Biochemist: How does this 68-residue minibinder sit on its target, a VPS9 domain-containing protein from Phytophthora?

Target: MDWEDEAALKDKIKVLQTKPQSFFGVPPHVVAGSGSDWEDARRELRRVNEYALPLDKLKCLARAAGAIFQTCGSSRSSSGETTSSLTSVEELDMVLRPSMTTDEFISVHLFVLVMSNMSQLLITRELLRVMCDSQDITGELGYYLTTFEVAVDLLINHEDPQEPMLL

Starting binder: MSKKKLKILMIVFIKNVKIILKKNDDDDDEDYEEFKKILKKFIKLLKGKDDDDEDDEKFIEMFKKFLK

Modelled complex:
Amino acid sequence: MDWEDEAALKDKIKVLQTKPQSFFGVPPHVVAGSGSDWEDARRELRRVNEYALPLDKLKCLARAAGAIFQTCGSSRSSSGETTSSLTSVEELDMVLRPSMTTDEFISVHLFVLVMSNMSQLLITRELLRVMCDSQDITGELGYYLTTFEVAVDLLINHEDPQEPMLL
Amino acid sequence: MSKKKLKILMIVFIKNVKIILKKNDDDDDEDYEEFKKILKKFIKLLKGKDDDDEDDEKFIEMFKKFLK
Repeated sequence: MDWEDEAALKDKIKVLQTKPQSFFGVPPHVVAGSGSDWEDARRELRRVNEYALPLDKLKCLARAAGAIFQTCGSSRSSSGETTSSLTSVEELDMVLRPSMTTDEFISVHLFVLVMSNMSQLLITRELLRVMCDSQDITGELGYYLTTFEVAVDLLINHEDPQEPMLL
Repeated sequence: MSKKKLKILMIVFIKNVKIILKKNDDDDDEDYEEFKKILKKFIKLLKGKDDDDEDDEKFIEMFKKFLK
């Protein structure tokens, strides 16, 4: 992986930034709940590379996910909070019951990632997968790492910027 | 993971840490120890599964040079 790969992805992202949320697979009812196009989540993703340590970057991804769930769940109490200390199946179900499906979350995450202007996407993806401790990624943080990786892989593998990104 | 790709990750990580530390006046001993752990992990991955304490000393010296 080198600077040319990051530059090529950045050019692809500039084109994708002209596309509406539906281009990324975000359904209309989710778009309607996006507020200011997921501004809080986009802000969190821009900050990922202000942190040097892999765990701090991963926690920043988790905050971006939390912002997505909070924005979508405006008709429900905020119940998508994450914790590393979940101890019961019932507590886990309450915390992990998302206001959106996994496919909807990945589509929103992809749109937010494109619009965030997050730097060094390829390097950050590899760094997190290689350097995060296995203990840190066994729970909810591992889910957010995996969904971030899926979003980046969708960007890498998307060949024609005029074709909608389907999940 | 290829050793070439791993060396690139290590170089970029070191460069980014240096930039971030220069912007922040806050020296956190816990953060420094975490940086050291990550650099040691990079070196061990580059050399395979060798458990050589001499590599720890070289890592520490390299990190000290990085902070200058």

Structural biologist: Two binder helices meet a largely hydrophobic surface. On the first, Leu9, Val12 and Phe13 cover target Ile123 and Leu127. On the second, Phe35, Ile38 and Phe42 span target Leu53, Pro54 and Met131. All structures and outcomes here are computed predictions, plausible but unverified by measurement.

Biochemist: Binder Phe42 rests against target Leu127 and Met131. Does binding get worse or better with p.Phe42Trp?

Structural biologist: Worse, the prediction says. No reliable pose emerges, perhaps because the larger ring fits poorly.

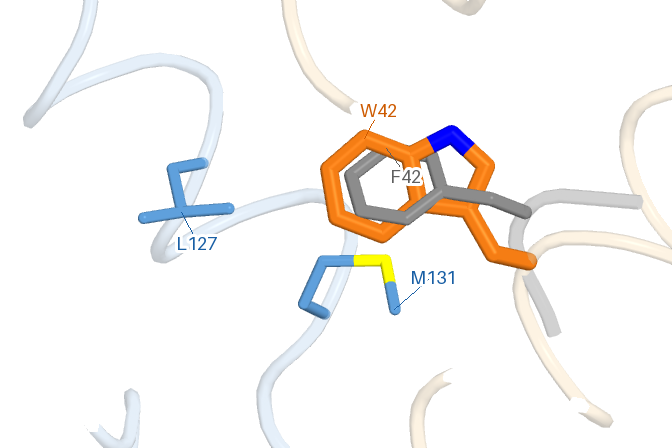
The p.Phe42Trp replacement beside target Leu127 and Met131, with the old side chain gray, the new one orange and target residues blue. Each close-up shows one of several predicted models, with close polar atoms joined by dashes; the description keeps to bonds found in a majority of the models.

Biochemist: Does p.Phe42Met, at the same spot, tighten or loosen the modelled complex?

Structural biologist: Neither, so the starting design stays. Methionine keeps target Met131 but loses Leu127. Binder Lys37 gains a salt bridge to target Asp133, while binder Leu9 leaves target Ile123. These changes may balance.

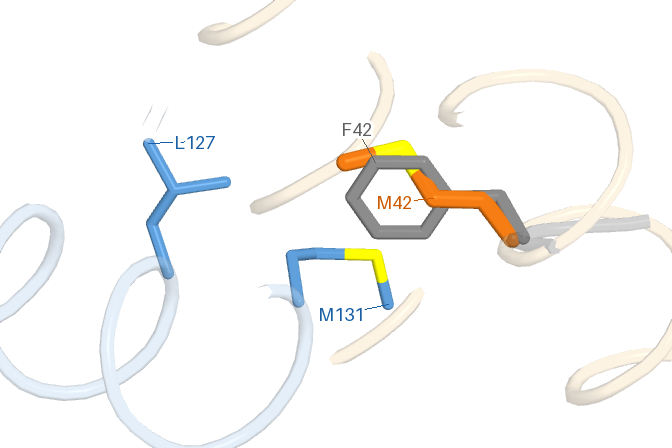
The p.Phe42Met replacement with target Leu127 and Met131.

Biochemist: Binder Lys5 touches target Met1 and pairs with Glu126, and binder Phe35 covers target Ala52 and Leu53. What affinity change is expected for p.Lys5Arg with p.Phe35Trp?

Structural biologist: A decrease, with no dependable pose. Arginine preserves the charge, so I suspect the bulkier ring, but the variant cannot separate them.

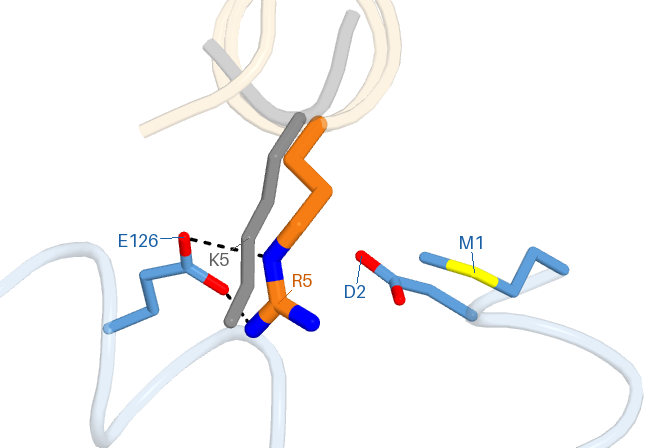
The p.Lys5Arg replacement with target Met1, Asp2 and Glu126.

Biochemist: Binder Val17 grazes target Ala52, which binder Phe35 also touches. Is predicted binding worse or better with p.Val17Lys and p.Phe35Leu?

Structural biologist: Far worse, with no convincing placement. A charge near this nonpolar patch, the missing ring, or both could be responsible.

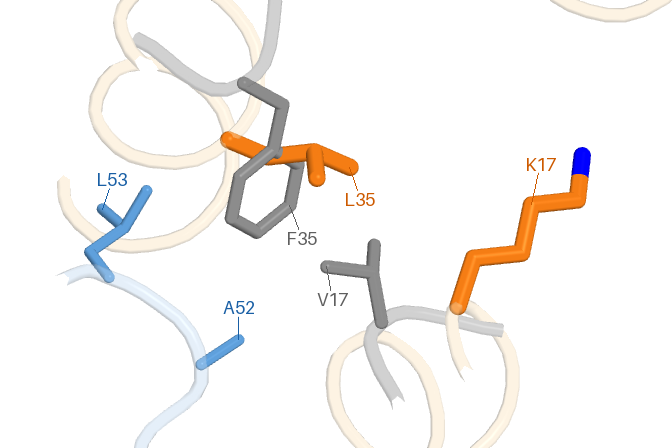
The p.Phe35Leu and p.Val17Lys replacements laid onto the earlier pose, with target Ala52 and Leu53.

Biochemist: Binder Glu34 lies against target Leu53, and binder Phe42 against target Leu127 and Met131. Do p.Glu34Ala and p.Phe42Ser together tighten or loosen the modelled complex?

Structural biologist: They loosen it, leaving the pose uncertain. Both side chains shrink, probably removing useful packing.

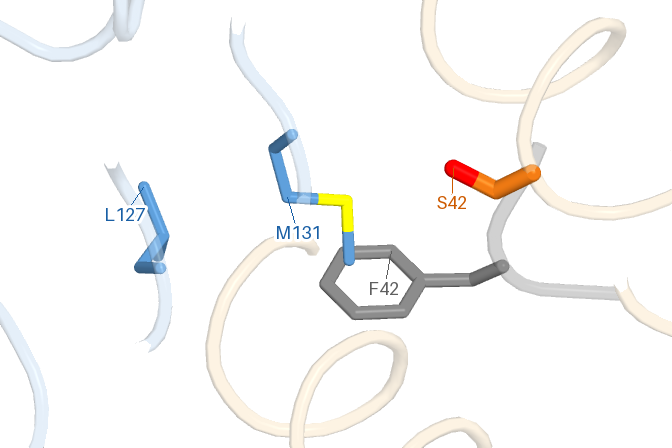
The p.Phe42Ser replacement with target Leu127 and Met131.

Biochemist: Binder Phe13 leans on target Leu127. What is the expected affinity change for p.Phe13Trp?

Structural biologist: A large increase, making this the running best. Tryptophan keeps that contact and hydrogen-bonds to the backbone of target Ala52, although binder Ile38 loses target Met131. The indole NH, a donor phenylalanine lacks, probably explains the gain.

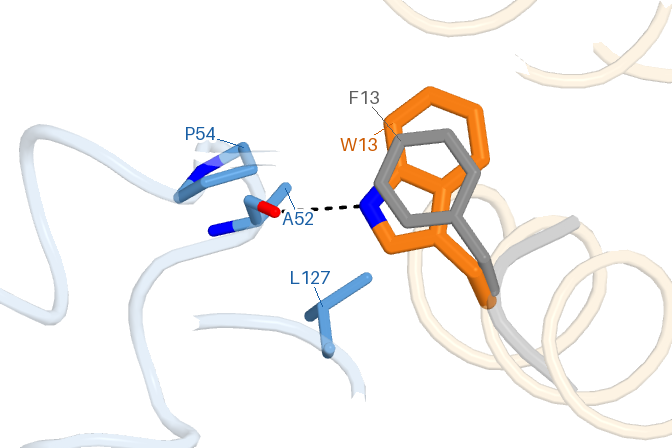
The p.Phe13Trp replacement with target Ala52, Pro54 and Leu127.

Biochemist: Binder Leu9 now touches target Met1, Ile123, Glu126 and Leu127, and binder Val12 meets target Ile123. Is binding worse or better with p.Leu9Lys and p.Val12Ala?

Structural biologist: Far worse, as predicted, and no trustworthy pose remains. Burying a charge and trimming the neighbouring side chain probably spoil the hydrophobic fit.

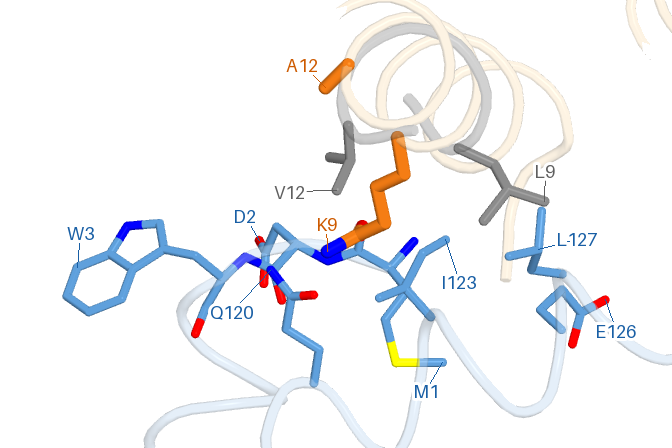
The p.Leu9Lys and p.Val12Ala replacements with target residues including Ile123, Glu126 and Leu127.

Biochemist: Binder Lys41 lies along target Met131 and hydrogen-bonds to the backbone of target Cys132. Does p.Lys41Arg tighten or loosen the modelled complex?

Structural biologist: It loosens it. The packing survives, and binder Val17 settles against target Ala52, but the hydrogen bond disappears. Arginine's broader tip may not suit that backbone geometry.

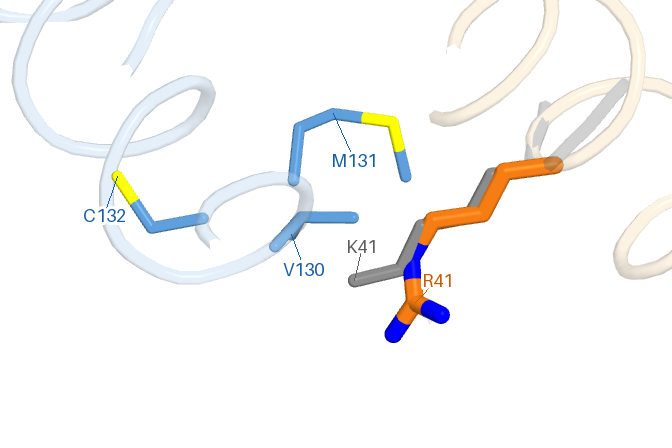
The p.Lys41Arg replacement with target Val130, Met131 and Cys132.

Biochemist: Binder Ile8 has no lasting contact, while binder Val12 touches target Ile123. What affinity change is expected for p.Ile8Lys with p.Val12Ile?

Structural biologist: An increase, and both join the running best. The lysine brushes target Met1 and Asp2, and the isoleucine stays on target Ile123. Charge attraction, fuller packing or both may help.

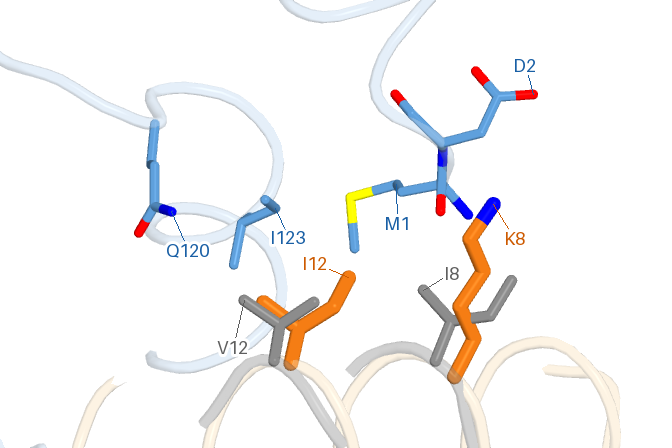
The p.Val12Ile and p.Ile8Lys replacements with target Met1, Asp2, Gln120 and Ile123.

Biochemist: Binder Val17 only skims target Ala52. Is predicted binding worse or better with p.Val17Ala?

Structural biologist: Worse. Alanine still skims it, but binder Phe35 loses target Ala52 and Leu53, and binder Asp31 nears the similarly charged target Asp56. Valine may brace the second helix.

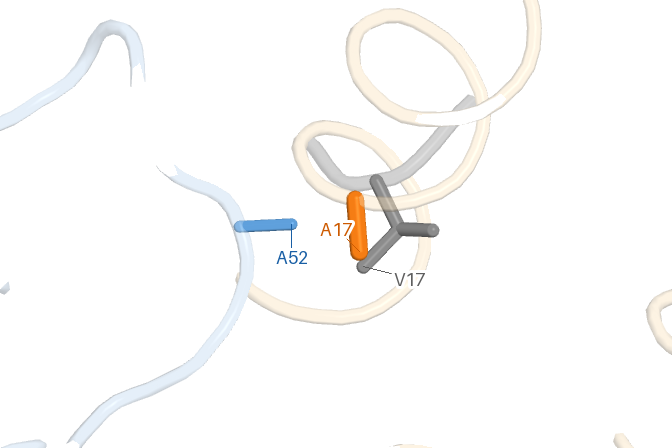
The p.Val17Ala replacement with target Ala52.

Biochemist: Binder Glu34 still meets target Leu53, and binder Phe42 target Leu127 and Met131. Do p.Glu34Ser and p.Phe42Met tighten or loosen the modelled complex?

Structural biologist: They loosen it greatly. Serine keeps target Leu53, methionine keeps only target Met131, and binder Lys41 loses its packing there. Methionine alone is neutral in the starting design, so serine, the combination or the changed background may be responsible.

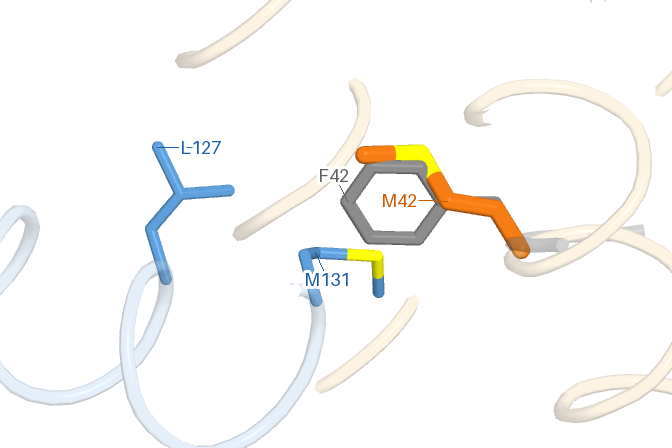
The p.Phe42Met replacement beside target Leu127 and Met131.

Biochemist: Binder Lys5 now touches only target Met1, and binder Asp31 has no consistent partner. What affinity change is expected for p.Lys5Arg with p.Asp31Asn?

Structural biologist: An increase, so both enter the running best. Arginine keeps target Met1 and forms a salt bridge with target Glu126. Asparagine grazes target Leu53, while binder Phe42 loses target Leu127. The bridge could help, as could removing a negative charge near target Asp56. This also casts more suspicion on p.Phe35Trp in the earlier arginine variant.

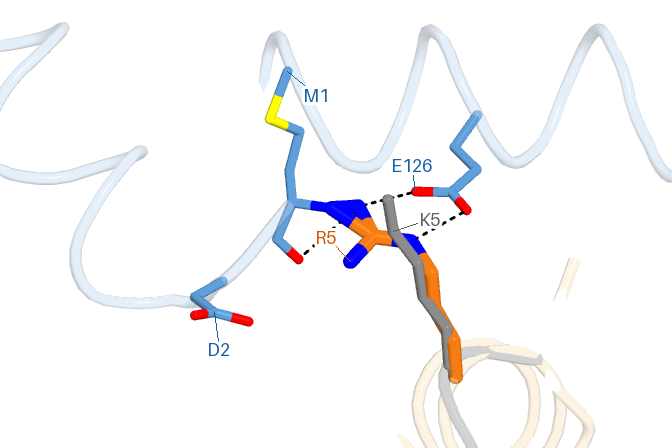
The p.Lys5Arg replacement beside target Met1, Asp2 and Glu126.

Biochemist: Binder Asn16 hydrogen-bonds to target Gln120, and binder Phe42 rests on target Met131. Is predicted binding worse or better with p.Asn16Glu and p.Phe42Trp?

Structural biologist: Far worse. Glutamate trades the hydrogen bond for a salt bridge to target Lys57, and tryptophan covers target Leu127, Val130 and Met131. Binder Ile38 regains target Met131, but binder Arg5 and Ile12 lose packing against target Glu126 and Trp3, respectively. The new contacts may displace the first helix.

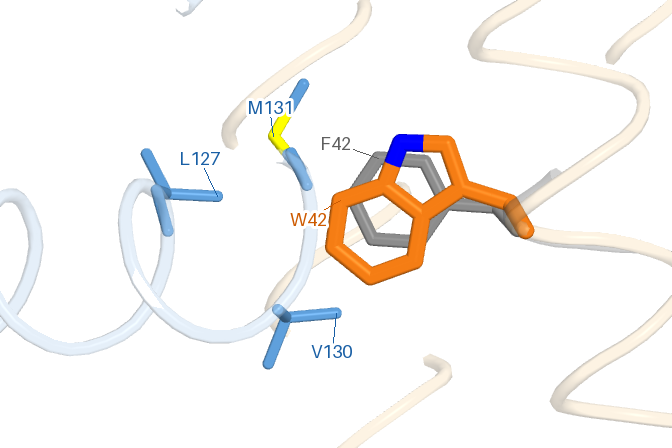
The p.Phe42Trp replacement with target Leu127, Val130 and Met131.

Biochemist: With binder Val17 brushing target Ala52 and binder Phe42 on target Met131, do p.Val17Ala and p.Phe42Trp tighten or loosen the modelled complex?

Structural biologist: They loosen it greatly. Alanine keeps the light touch, and tryptophan again reaches target Leu127, Val130 and Met131. The contacts don't explain the loss, though each replacement also fares worse alone.

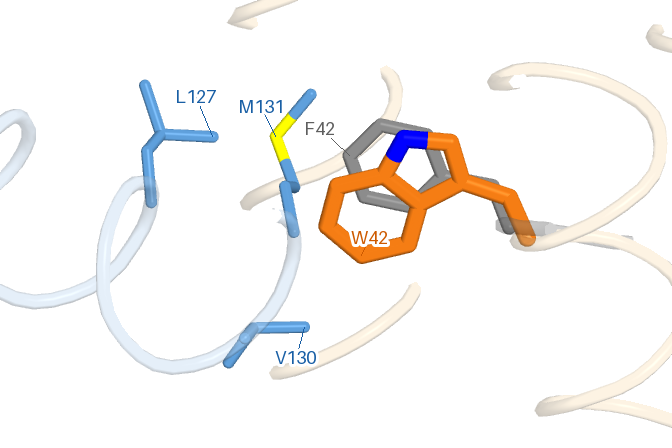
The p.Phe42Trp replacement beside target Leu127, Val130 and Met131.

Biochemist: Binder Met10 has no stable target contact, and binder Val17 just reaches target Ala52. What affinity change is expected for p.Met10Val with p.Val17Ala?

Structural biologist: A decrease. Neither position changes its contacts. Binder Arg5 shifts from target Met1 to Trp3, and binder Leu9 and Trp13 gain target Trp3 and Pro54, respectively. However, binder Phe35 again loses target Ala52 and Leu53, consistent with a supporting role for binder Val17.

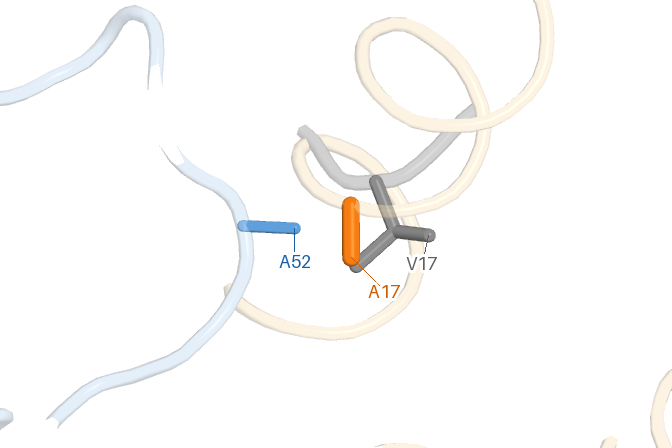
The p.Val17Ala replacement beside target Ala52.

Biochemist: Binder Asp53 sits in a loop without lasting target contact. Is predicted binding worse or better with p.Asp53Ser?

Structural biologist: Most likely neither. Serine also finds no partner, presumably being too distant, and the running best stands.

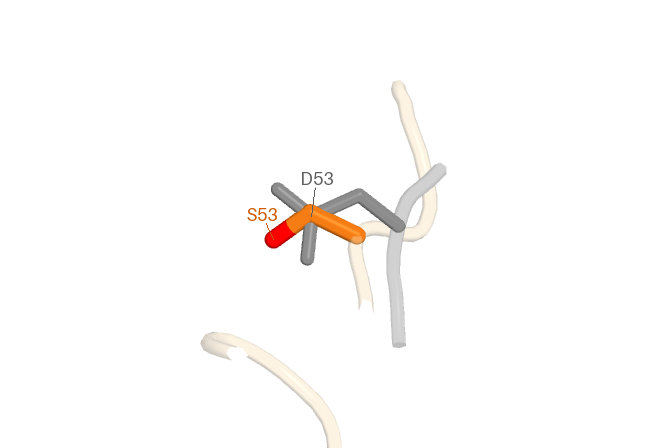
The p.Asp53Ser replacement, with no target residue close enough to draw.

Biochemist: Which design is best overall?

Structural biologist: The one carrying p.Lys5Arg, p.Ile8Lys, p.Val12Ile, p.Phe13Trp and p.Asp31Asn. It is predicted to bind far better than the start, with a confidently modelled interface.

Final binder: MSKKRLKKLMIIWIKNVKIILKKNDDDDDENYEEFKKILKKFIKLLKGKDDDDEDDEKFIEMFKKFLK

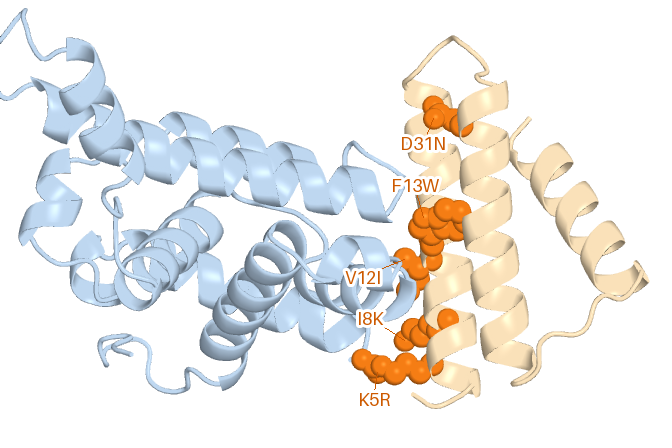
The final complex, with the target pale blue, the binder pale orange and side chains that differ from the start as orange spheres.

Biochemist: What does this target want from a binder?

Structural biologist: On the binder's first helix, the predictions most clearly favor Trp13, which joins packing against target Leu127 with a hydrogen bond to the target Ala52 backbone. They favor nonpolar binder Leu9 and Ile12 along the target helix. Binder Asn16 bonds to target Gln120, and binder Ile20, never varied, covers the loop around target Tyr51. At the binder's edges, positive Arg5 and Lys8 and neutral Asn31 are favored, although these, like Ile12, improve the design only as members of pairs.

On the second helix, the predictions favor keeping binder Glu34 and Phe35 over target Leu53, apparently supported by binder Val17 from the first. Binder Ile38 covers target Pro54, binder Lys41 reaches the target backbone and Asp133, and binder Phe42 gives target Met131 a hydrophobic partner.

They disfavor, in the binder, alanine at 17, arginine at 41 and tryptophan at 42, even where that ring adds contacts. Paired variants also caution against lysine at 9 or 17, glutamate at 16, leucine or tryptophan at 35, and very small side chains at 12, 34 or 42.